Designing a nanobody against Immunity protein 50

The target is Immunity protein 50 of a polymorphic toxin system, from Gammaproteobacteria.

Target sequence: MKFDNRYIIEIGSLIIQSDDLTTEDWDSVSIIFDVGEGHVANSGFIYLGNDVEPCIAEIDDEPVAIDNKVIEFREHIESVSGHKFKQLLVQIERGSGKIKIDFEFDNHERWKITPSNINEIKGYLKPNFD

Starting nanobody, numbered sequentially along the chain: QVQLVESGGGSVQAGGSLRLSCAASGSTSSIYLMGWFRQAPGKEREGVAALRRRNGKTYYANSVKGRFTVSLDNAKNTVYLQMNSLKPEDTALYYCAASAFGLNNFLDVSVYAYWGQGTQVTVSA

Co-folded model of the target and the binder:
């Protein structure tokens, strides 16, 4: 699928400016965006060595900025693919600056973090850039 | 496991104040969010206020902004809800809740795994 990479660059730039990522040390991060009709929310994890900490992607003075950019990206992906993703997984490695994204178009629960799955999914979502 | 125990509910006349407390025990170091929810008779449980433990940031339902304040005493693992200028519409069973992860919709009930049994607040005209 061809799409405008400027969306990924801007989403990644906004994520690394979020309160949790500017106040904590991290090697990598995974952020899951849940997107539907009339809603968007995010959740994720910070990884540092063997440690995993929960996080969200939110900039204090602009709490909806990241989610709004994801909505804009979703509209772009629909325009080029004909499909709206239900989840977006964004993974960033701090040292290399690499960004990896994955789309989920069908299963709105694929990467959903819940009280019942948190202890398993935090390991499942750990980024692997090699 | 986290256990939550609410206290401080009661009856008050409109315009009055109450302070709710929620003591957390057990694996409290794993808590990312603490929140207050309420359920009036015949209505769905709704978010009232939440606090992100890492940075102390607070979130409020529009119906309570400026009247209610959530705060945390880390030494006692206790979250408070100060309720001022109470209205009959605030009458509800109030629940303390906690989550081991975050969602940037902090008043979403589905995020919270741990719940107290609730404390009744009744506001008379």
């Amino acid at each position: 699928m061809k799409f405008d990479n400027r969306y990924i660059i801007e989403i990644g730039s906004l994520i690394i400016q979020s309160d949790d990522l500017t106040t904590e040390d991290w090697d990598s991060v995974s952020i899951i965006f849940d997107v539907g009709e009339g809603h968007v929310a995010n959740s994720g994890f910070i990884y540092l060595g063997n440690d995993v900490e929960p996080c969200i992607a939110e900039i204090d003075d602009e709490p909806v900025a990241i989610d709004n950019k994801v909505i804009e990206f979703r509209e772009h992906i629909e325009s080029v693919s004909g499909h709206k993703f239900k989840q977006l997984l964004v993974q960033i490695e701090r040292g290399s600056g690499k960004i990896k994204i994955d789309f989920e178009f069908d299963n709105h629960e694929r990467w959903k973090i819940t009280p019942s799955n948190i202890n398993e999914i935090k390991g499942y979502l750990k980024p692997n850039f090699d | 496991q986290v256990q939550l125990v609410e206290s401080g509910g009661g009856s008050v006349q409109a315009g009055g104040s109450l302070r709710l407390s929620c003591a957390a025990s057990g694996s409290t170091s794993s808590i990312y969010l603490m929140g207050w929810f309420r359920q009036a008779p015949g209505k769905e449980r709704e978010g009232v206020a939440a606090l992100r433990r890492r940075n102390g940031k607070t979130y409020y339902a529009n119906s309570v902004k400026g009247r209610f304040t959530v705060s945390l005493d880390n030494a006692k693992n206790t979250v408070y809800l100060q309720m001022n200028s109470l209205k009959p519409e605030d009458t509800a069973l109030y629940y303390c809740a906690a989550s081991a992860f975050g969602l940037n919709n902090f008043l979403d009930v589905s995020v919270y795994a741990y719940w107290g049994q609730g404390t009744q607040v009744t506001v008379s005209a």

Nothing here is measured: every structure and every effect on binding is a prediction.

Trial 1 makes Y32W in CDR1 and F101L and G102A in CDR3 of the starting design, our first template. In the prediction, these mutations appear to compromise binding. The binder's Y32 hydrogen-bonds to target D20 and lies against P54 and C55, whereas tryptophan keeps P54 and touches I56 but loses the bond. The binder's F101 covers a patch formed by target I113, T114, P115 and I118, and leucine falls short of I118. Alanine at 102 keeps the backbone bond to target S43 and now touches P54 and C55. The blame cannot be assigned to any one change.

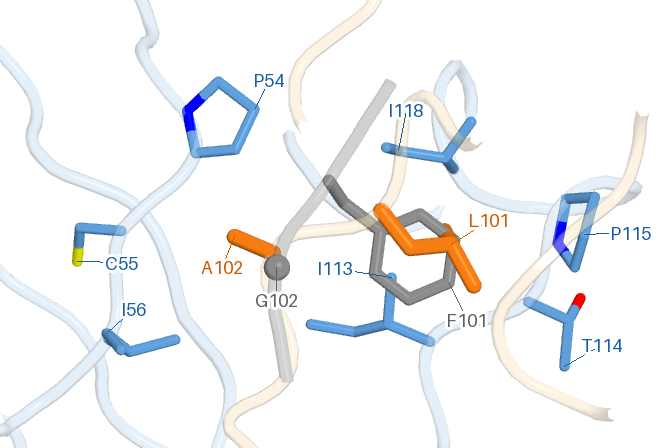
F101L and G102A near target P54 to I56, I113 to P115 and I118, with old side chains gray, new ones orange and target residues blue. The close-ups each come from a single predicted structure, whose polar contacts are dashed; the text follows the consensus of the predictions, so the two can differ.

Trial 2 combines Y59R in CDR2 with F101Y and G102S. Once these are made, the binder is expected to grip the target more loosely than the template does. Arginine turns the hydrogen bond from position 59 to target E58 into a salt bridge, and tyrosine at 101 keeps the hydrophobic patch while bonding to the backbone of target I113. Both look attractive. Serine at 102, however, loses the bond to target S43, and the binder's Y32 switches from target D20 to E53. A side chain at 102 may disturb its surroundings, though this trial does not isolate it.

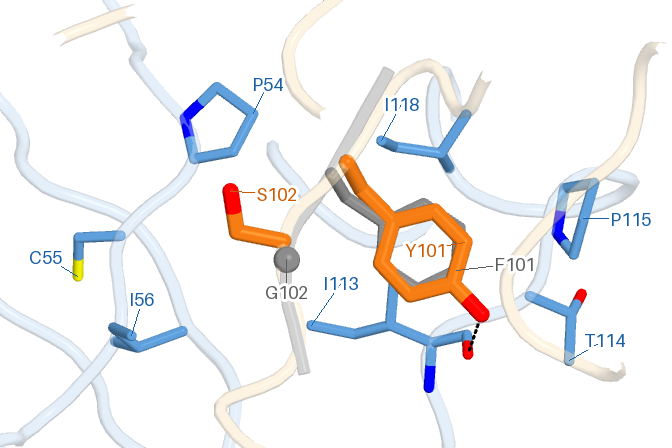
F101Y and G102S with target P54 to I56, I113 to P115 and I118.

Trial 3 is L103T, in CDR3. With it in place, the binder is predicted to outperform the template. Leucine rests on target A41 and N42, while threonine only grazes N42, S43 and I56. The binder's Y32 gains contact with target I56 and its R54 with D20, although G102 loses its bond to S43. The contacts do not clearly explain the gain, but a small polar side chain may sit more comfortably beside this target strand. L103T joins the template.

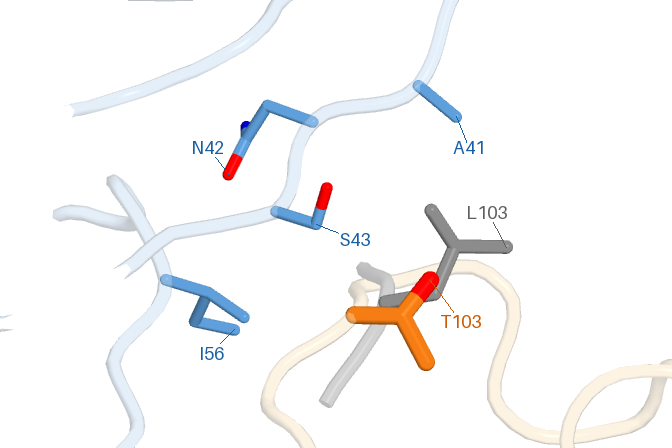
L103T beside target A41, N42, S43 and I56.

Trial 4 assesses the N104S variant, whose computed binding is on par with the template's. The binder's asparagine touches target A41, hydrogen-bonds to D67, and holds the backbone of N42 through both its main chain and its side chain. Serine gives up A41 and D67 but keeps the bonds to N42, which suggests that these matter more. The template keeps N104.

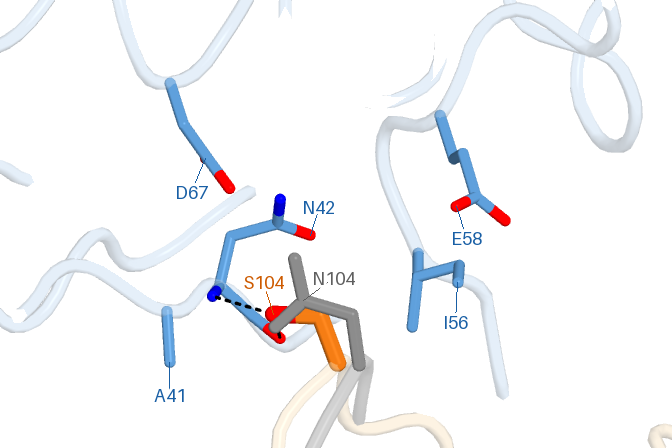
N104S with target A41, N42, I56, E58 and D67.

Trial 5 brings R54K in CDR2 together with F101V and V111I in CDR3. The resulting complex is predicted to hold together more tightly than the template's. Arginine at 54 forms salt bridges with target D20 and E24 and bonds to the backbone of P54, while lysine keeps only the bridge to E24. Valine at 101 still covers target I113, T114 and P115 but misses I118, and position 111 just brushes P115 either way. The gains appear nearby: the binder's G102 forms a backbone-to-backbone bond with target G44, T103 bonds to the backbone of N42, and Y59 settles against E58. Perhaps the smaller valine lets CDR3 lie better along the target strand, but the credit belongs to the set. All three mutations enter the template.

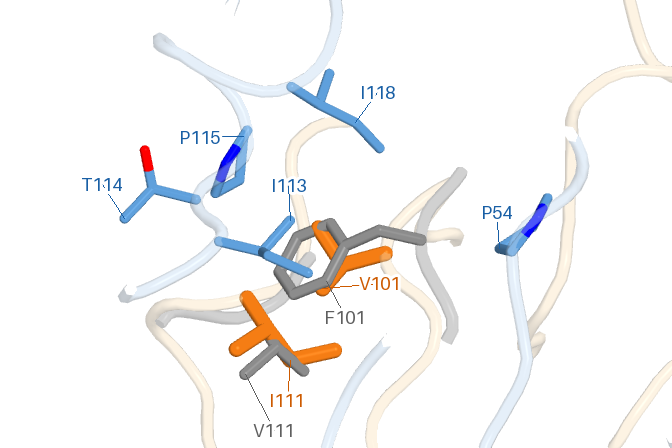
F101V and V111I with target P54, I113 to P115 and I118.

Trial 6 makes T103P, N104H and S110N, all in CDR3. By the prediction, they compromise binding severely. Proline rests on target S43 but has neither a hydroxyl nor a backbone NH, and the bond from 103 to N42 disappears. Histidine at 104 bonds to target E58 and D67 yet no longer to the backbone of N42, and the link from the binder's G102 to target G44 also goes. Position 110 remains peripheral. The likely cause is the loss of CDR3's pairing with the target backbone.

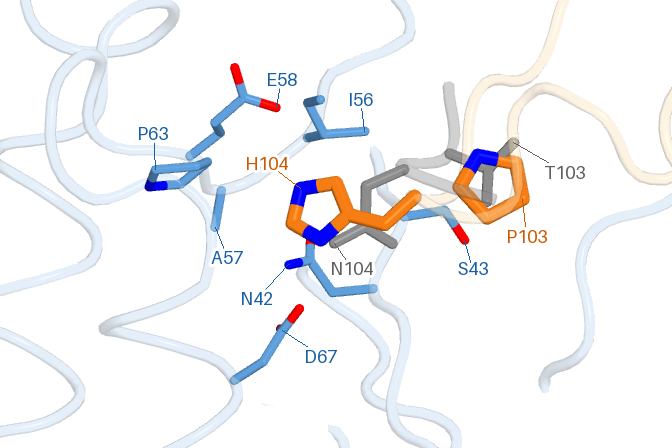
N104H and T103P with target N42, S43, I56 to E58, P63 and D67.

Trial 7 is K54P. With this change, the binder should grip the target about as tightly as the template does, according to the model. The lysine's salt bridge to target E24 vanishes, and proline merely skims D20. That bridge apparently adds little, as is common for charge pairs exposed to water. The template keeps K54.

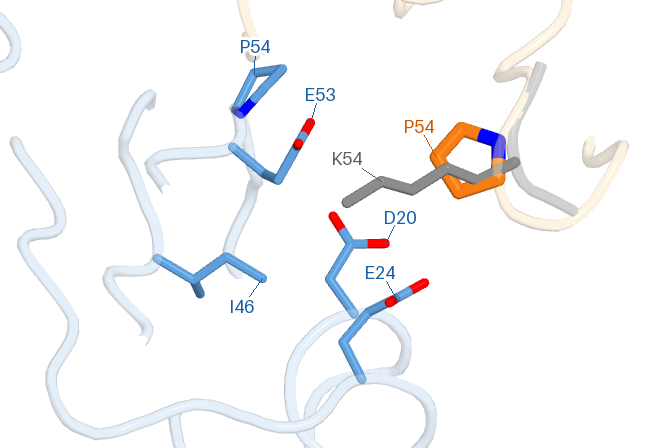
K54P with target D20, E24, I46, E53 and P54.

Trial 8 combines Y32K, V101I and I111T, and the binder carrying them is predicted to match the template. Lysine at 32 keeps contact with target P54 and trades the tyrosine's contacts with D20, C55 and I56 for a salt bridge to E53. Isoleucine at 101 covers the same residues as valine, and 111 stays at the margin. The new charge pair may offset what the ring provided. None of these is kept.

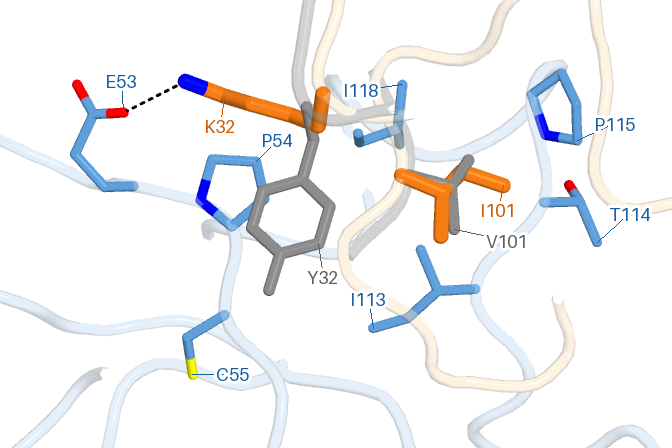
V101I and Y32K with target E53 to C55, I113 to P115 and I118.

Trial 9 tests V101L, T103N and N104D, and the variant's predicted binding is weaker than the template's. Leucine at 101 regains target I118, while asparagine at 103 leans on S43 and loses the bond to N42. Aspartate at 104 preserves the bonds to N42, but it puts a negative charge next to target D67, where asparagine offered a hydrogen bond. Repulsion there is a plausible cost, as is the loss of the threonine.

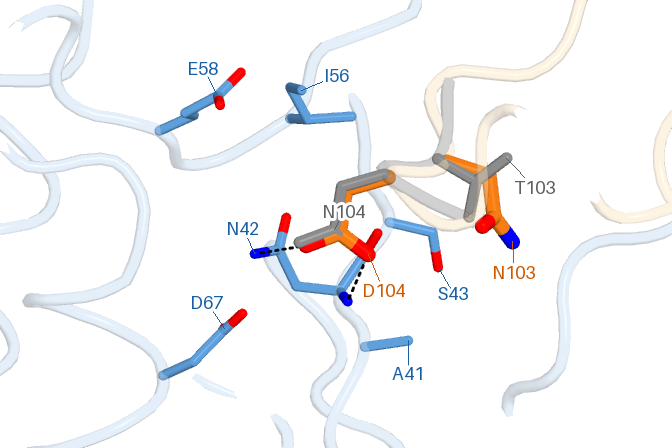
N104D and T103N with target A41 to S43, I56, E58 and D67.

Trial 10 makes Y59F, N104D and S110R. The modelled complex is less tightly bound than the template's. Without its hydroxyl, residue 59 loses its hold on target E58. Aspartate at 104 again faces target D67, and arginine at 110 brings a positive charge close to target K112. Each change has a possible penalty, so their shares are unknown, though N104D is common to this trial and the previous one.

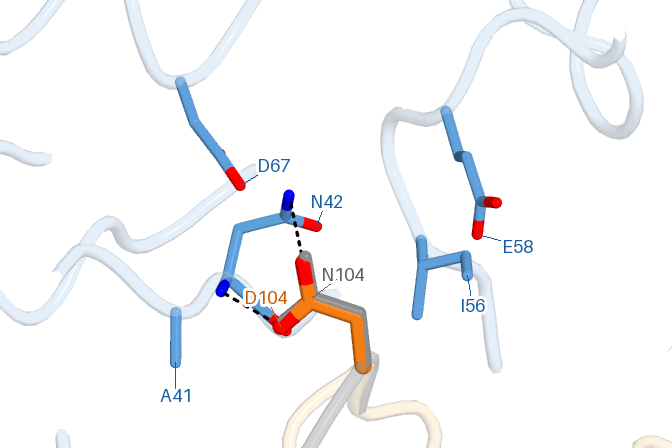
N104D with target A41, N42, I56, E58 and D67.

Trial 11 joins R52T in CDR2 to Y112F and A113V in CDR3. In the model, the combination appears to be neutral. The binder's R52 forms salt bridges with target D20 and E58 and lies on I56, whereas threonine hardly reaches I56 and makes no bridge. Binder positions 112 and 113 keep their relation to target P115. Meanwhile the binder's N55 bonds to target D20 and its K54 moves against D20 and E24, so neighbors in CDR2 may compensate. The template is unchanged.

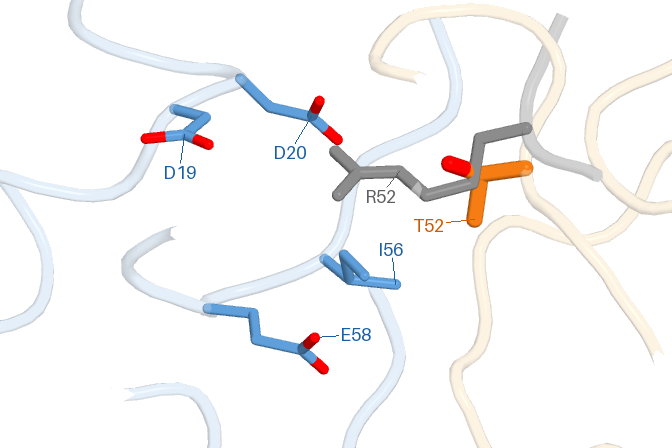
R52T with target D19, D20, I56 and E58.

Trial 12 is G102F. Once it is made, the binder is expected to hold the target more loosely than the template does. The glycine's backbone bond to target G44 is lost. The new ring lies on target P54, C55 and I56, the surface used by the binder's Y32, which loses D20, C55 and I56. The added packing therefore seems to come at the expense of both the backbone pairing and a neighbor.

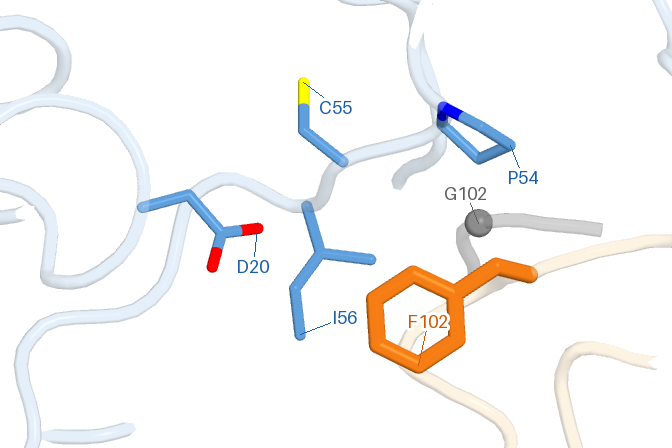
G102F with target D20, P54, C55 and I56.

Trial 13 makes N55R in CDR2 with T103I and N104L. With these in place, the binder is predicted to fall far below the template. Previously, the binder's N55 bonds to target D19, T103 to N42, and N104 to N42 and D67. The variant cannot be placed reliably on the target, so its contacts cannot be read. Isoleucine and leucine side chains cannot form hydrogen bonds, which may undo the CDR3 anchor, but N55R could also contribute.

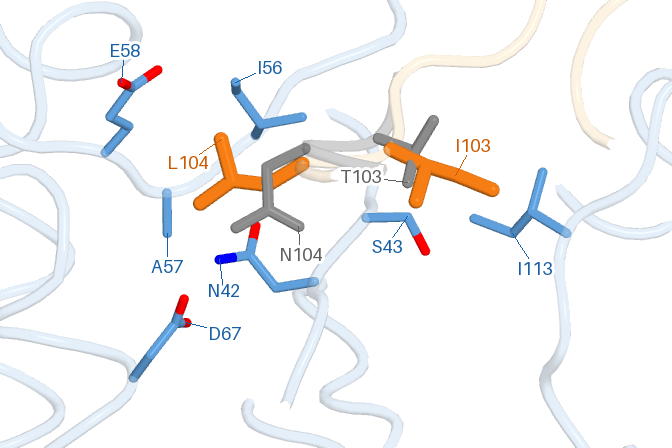
N104L and T103I with target N42, S43, I56 to E58, D67 and I113.

Trial 14 assesses G102W, and its computed binding is much weaker than the template's. Tryptophan sits on target P54 and I56, the backbone bond to G44 is gone, and the binder's Y32 again loses target D20, C55 and I56. The larger ring costs more than phenylalanine does, which suggests that there is little room at 102.

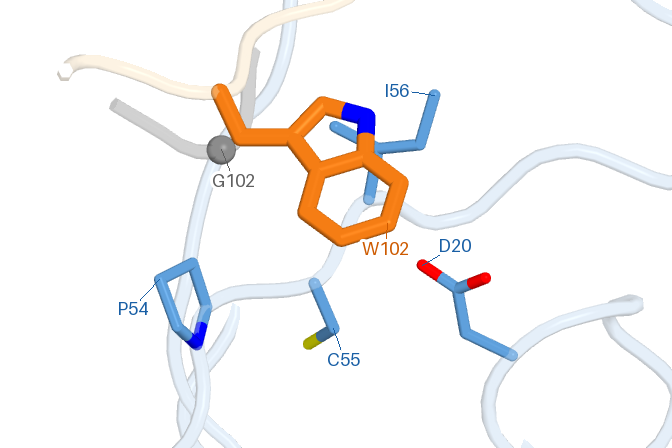
G102W with target D20, P54, C55 and I56.

Trial 15 is T103Y, and this complex is predicted to be less tight than the template's. Tyrosine spreads over target N42, S43 and I113 and bonds to the backbone of I113, but it gives up the threonine's bond to N42. The binder's G102 gains a bond to target S43, while Y32 loses D20, C55 and I56. As with the original leucine, bulk at 103 probably shifts how the loop sits.

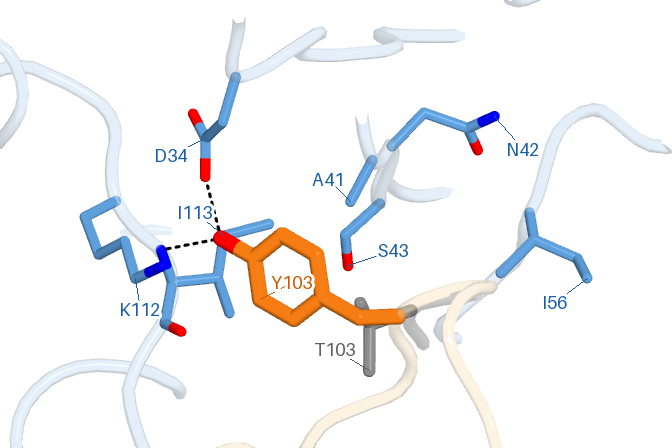
T103Y with target D34, A41 to S43, I56, K112 and I113.

Trial 16 is F106Y, in CDR3, and the prediction makes it appear neutral. Both rings rest on target I56. The new hydroxyl bonds to target E58, but the binder's Y59 stops lying against that residue, so the gain and loss may cancel. The template keeps F106.

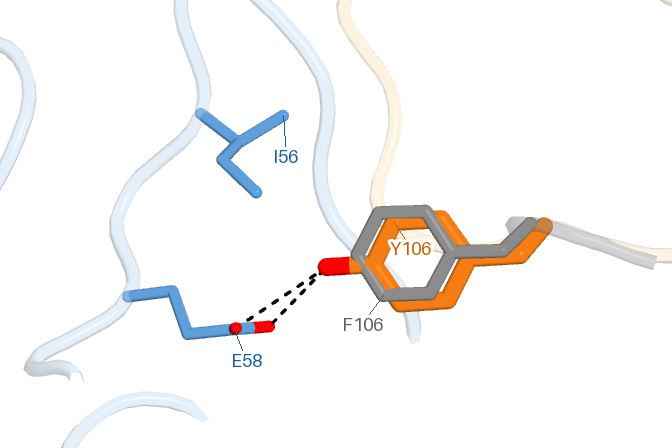
F106Y with target I56 and E58.

The best design is thus the template from trial 5, carrying R54K, F101V, L103T and V111I. Its interface is modelled with confidence, and it is predicted to bind far better than the starting nanobody.

Final sequence: QVQLVESGGGSVQAGGSLRLSCAASGSTSSIYLMGWFRQAPGKEREGVAALRRKNGKTYYANSVKGRFTVSLDNAKNTVYLQMNSLKPEDTALYYCAASAVGTNNFLDVSIYAYWGQGTQVTVSA

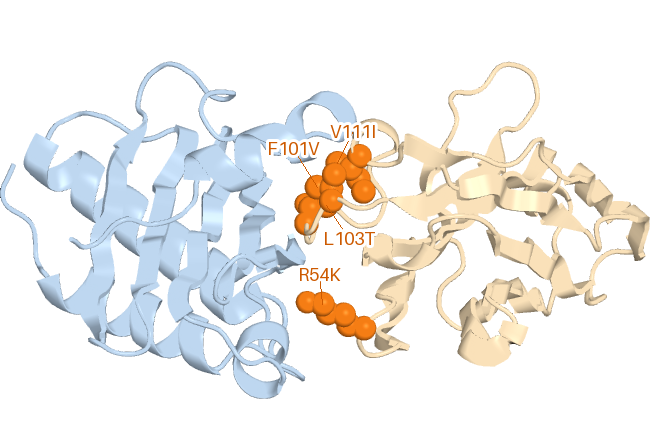
The whole final complex, with the target pale blue, the binder pale orange and the side chains that differ from the start as orange spheres.

Against this target, the predictions favor a CDR3 that lies closely along the strand from target A41 to G44 and hydrogen-bonds to its backbone. That calls for glycine at binder position 102, a small hydroxyl-bearing threonine at 103, and a compact, uncharged polar residue at 104, either asparagine or serine. A modest hydrophobic side chain at 101, such as valine or isoleucine, suffices for target I113 to P115, and reaching I118 seems unnecessary. Phenylalanine or tyrosine at 106 suits target I56.

Around this core, the favored design uses its Y32 to cover target P54 to I56, and basic or hydrogen-bonding CDR2 residues at 52, 54, 55, 57 and 59 to meet the acidic target residues D19, D20, E24, E58 and D60. The salt bridges from 52 and 54 each look replaceable. The predictions most clearly disfavor bulk at 102 and 103. With less certainty, since these changes come in groups, they also disfavor proline at 103, histidine or leucine at 104, and like charges facing target D67 or K112.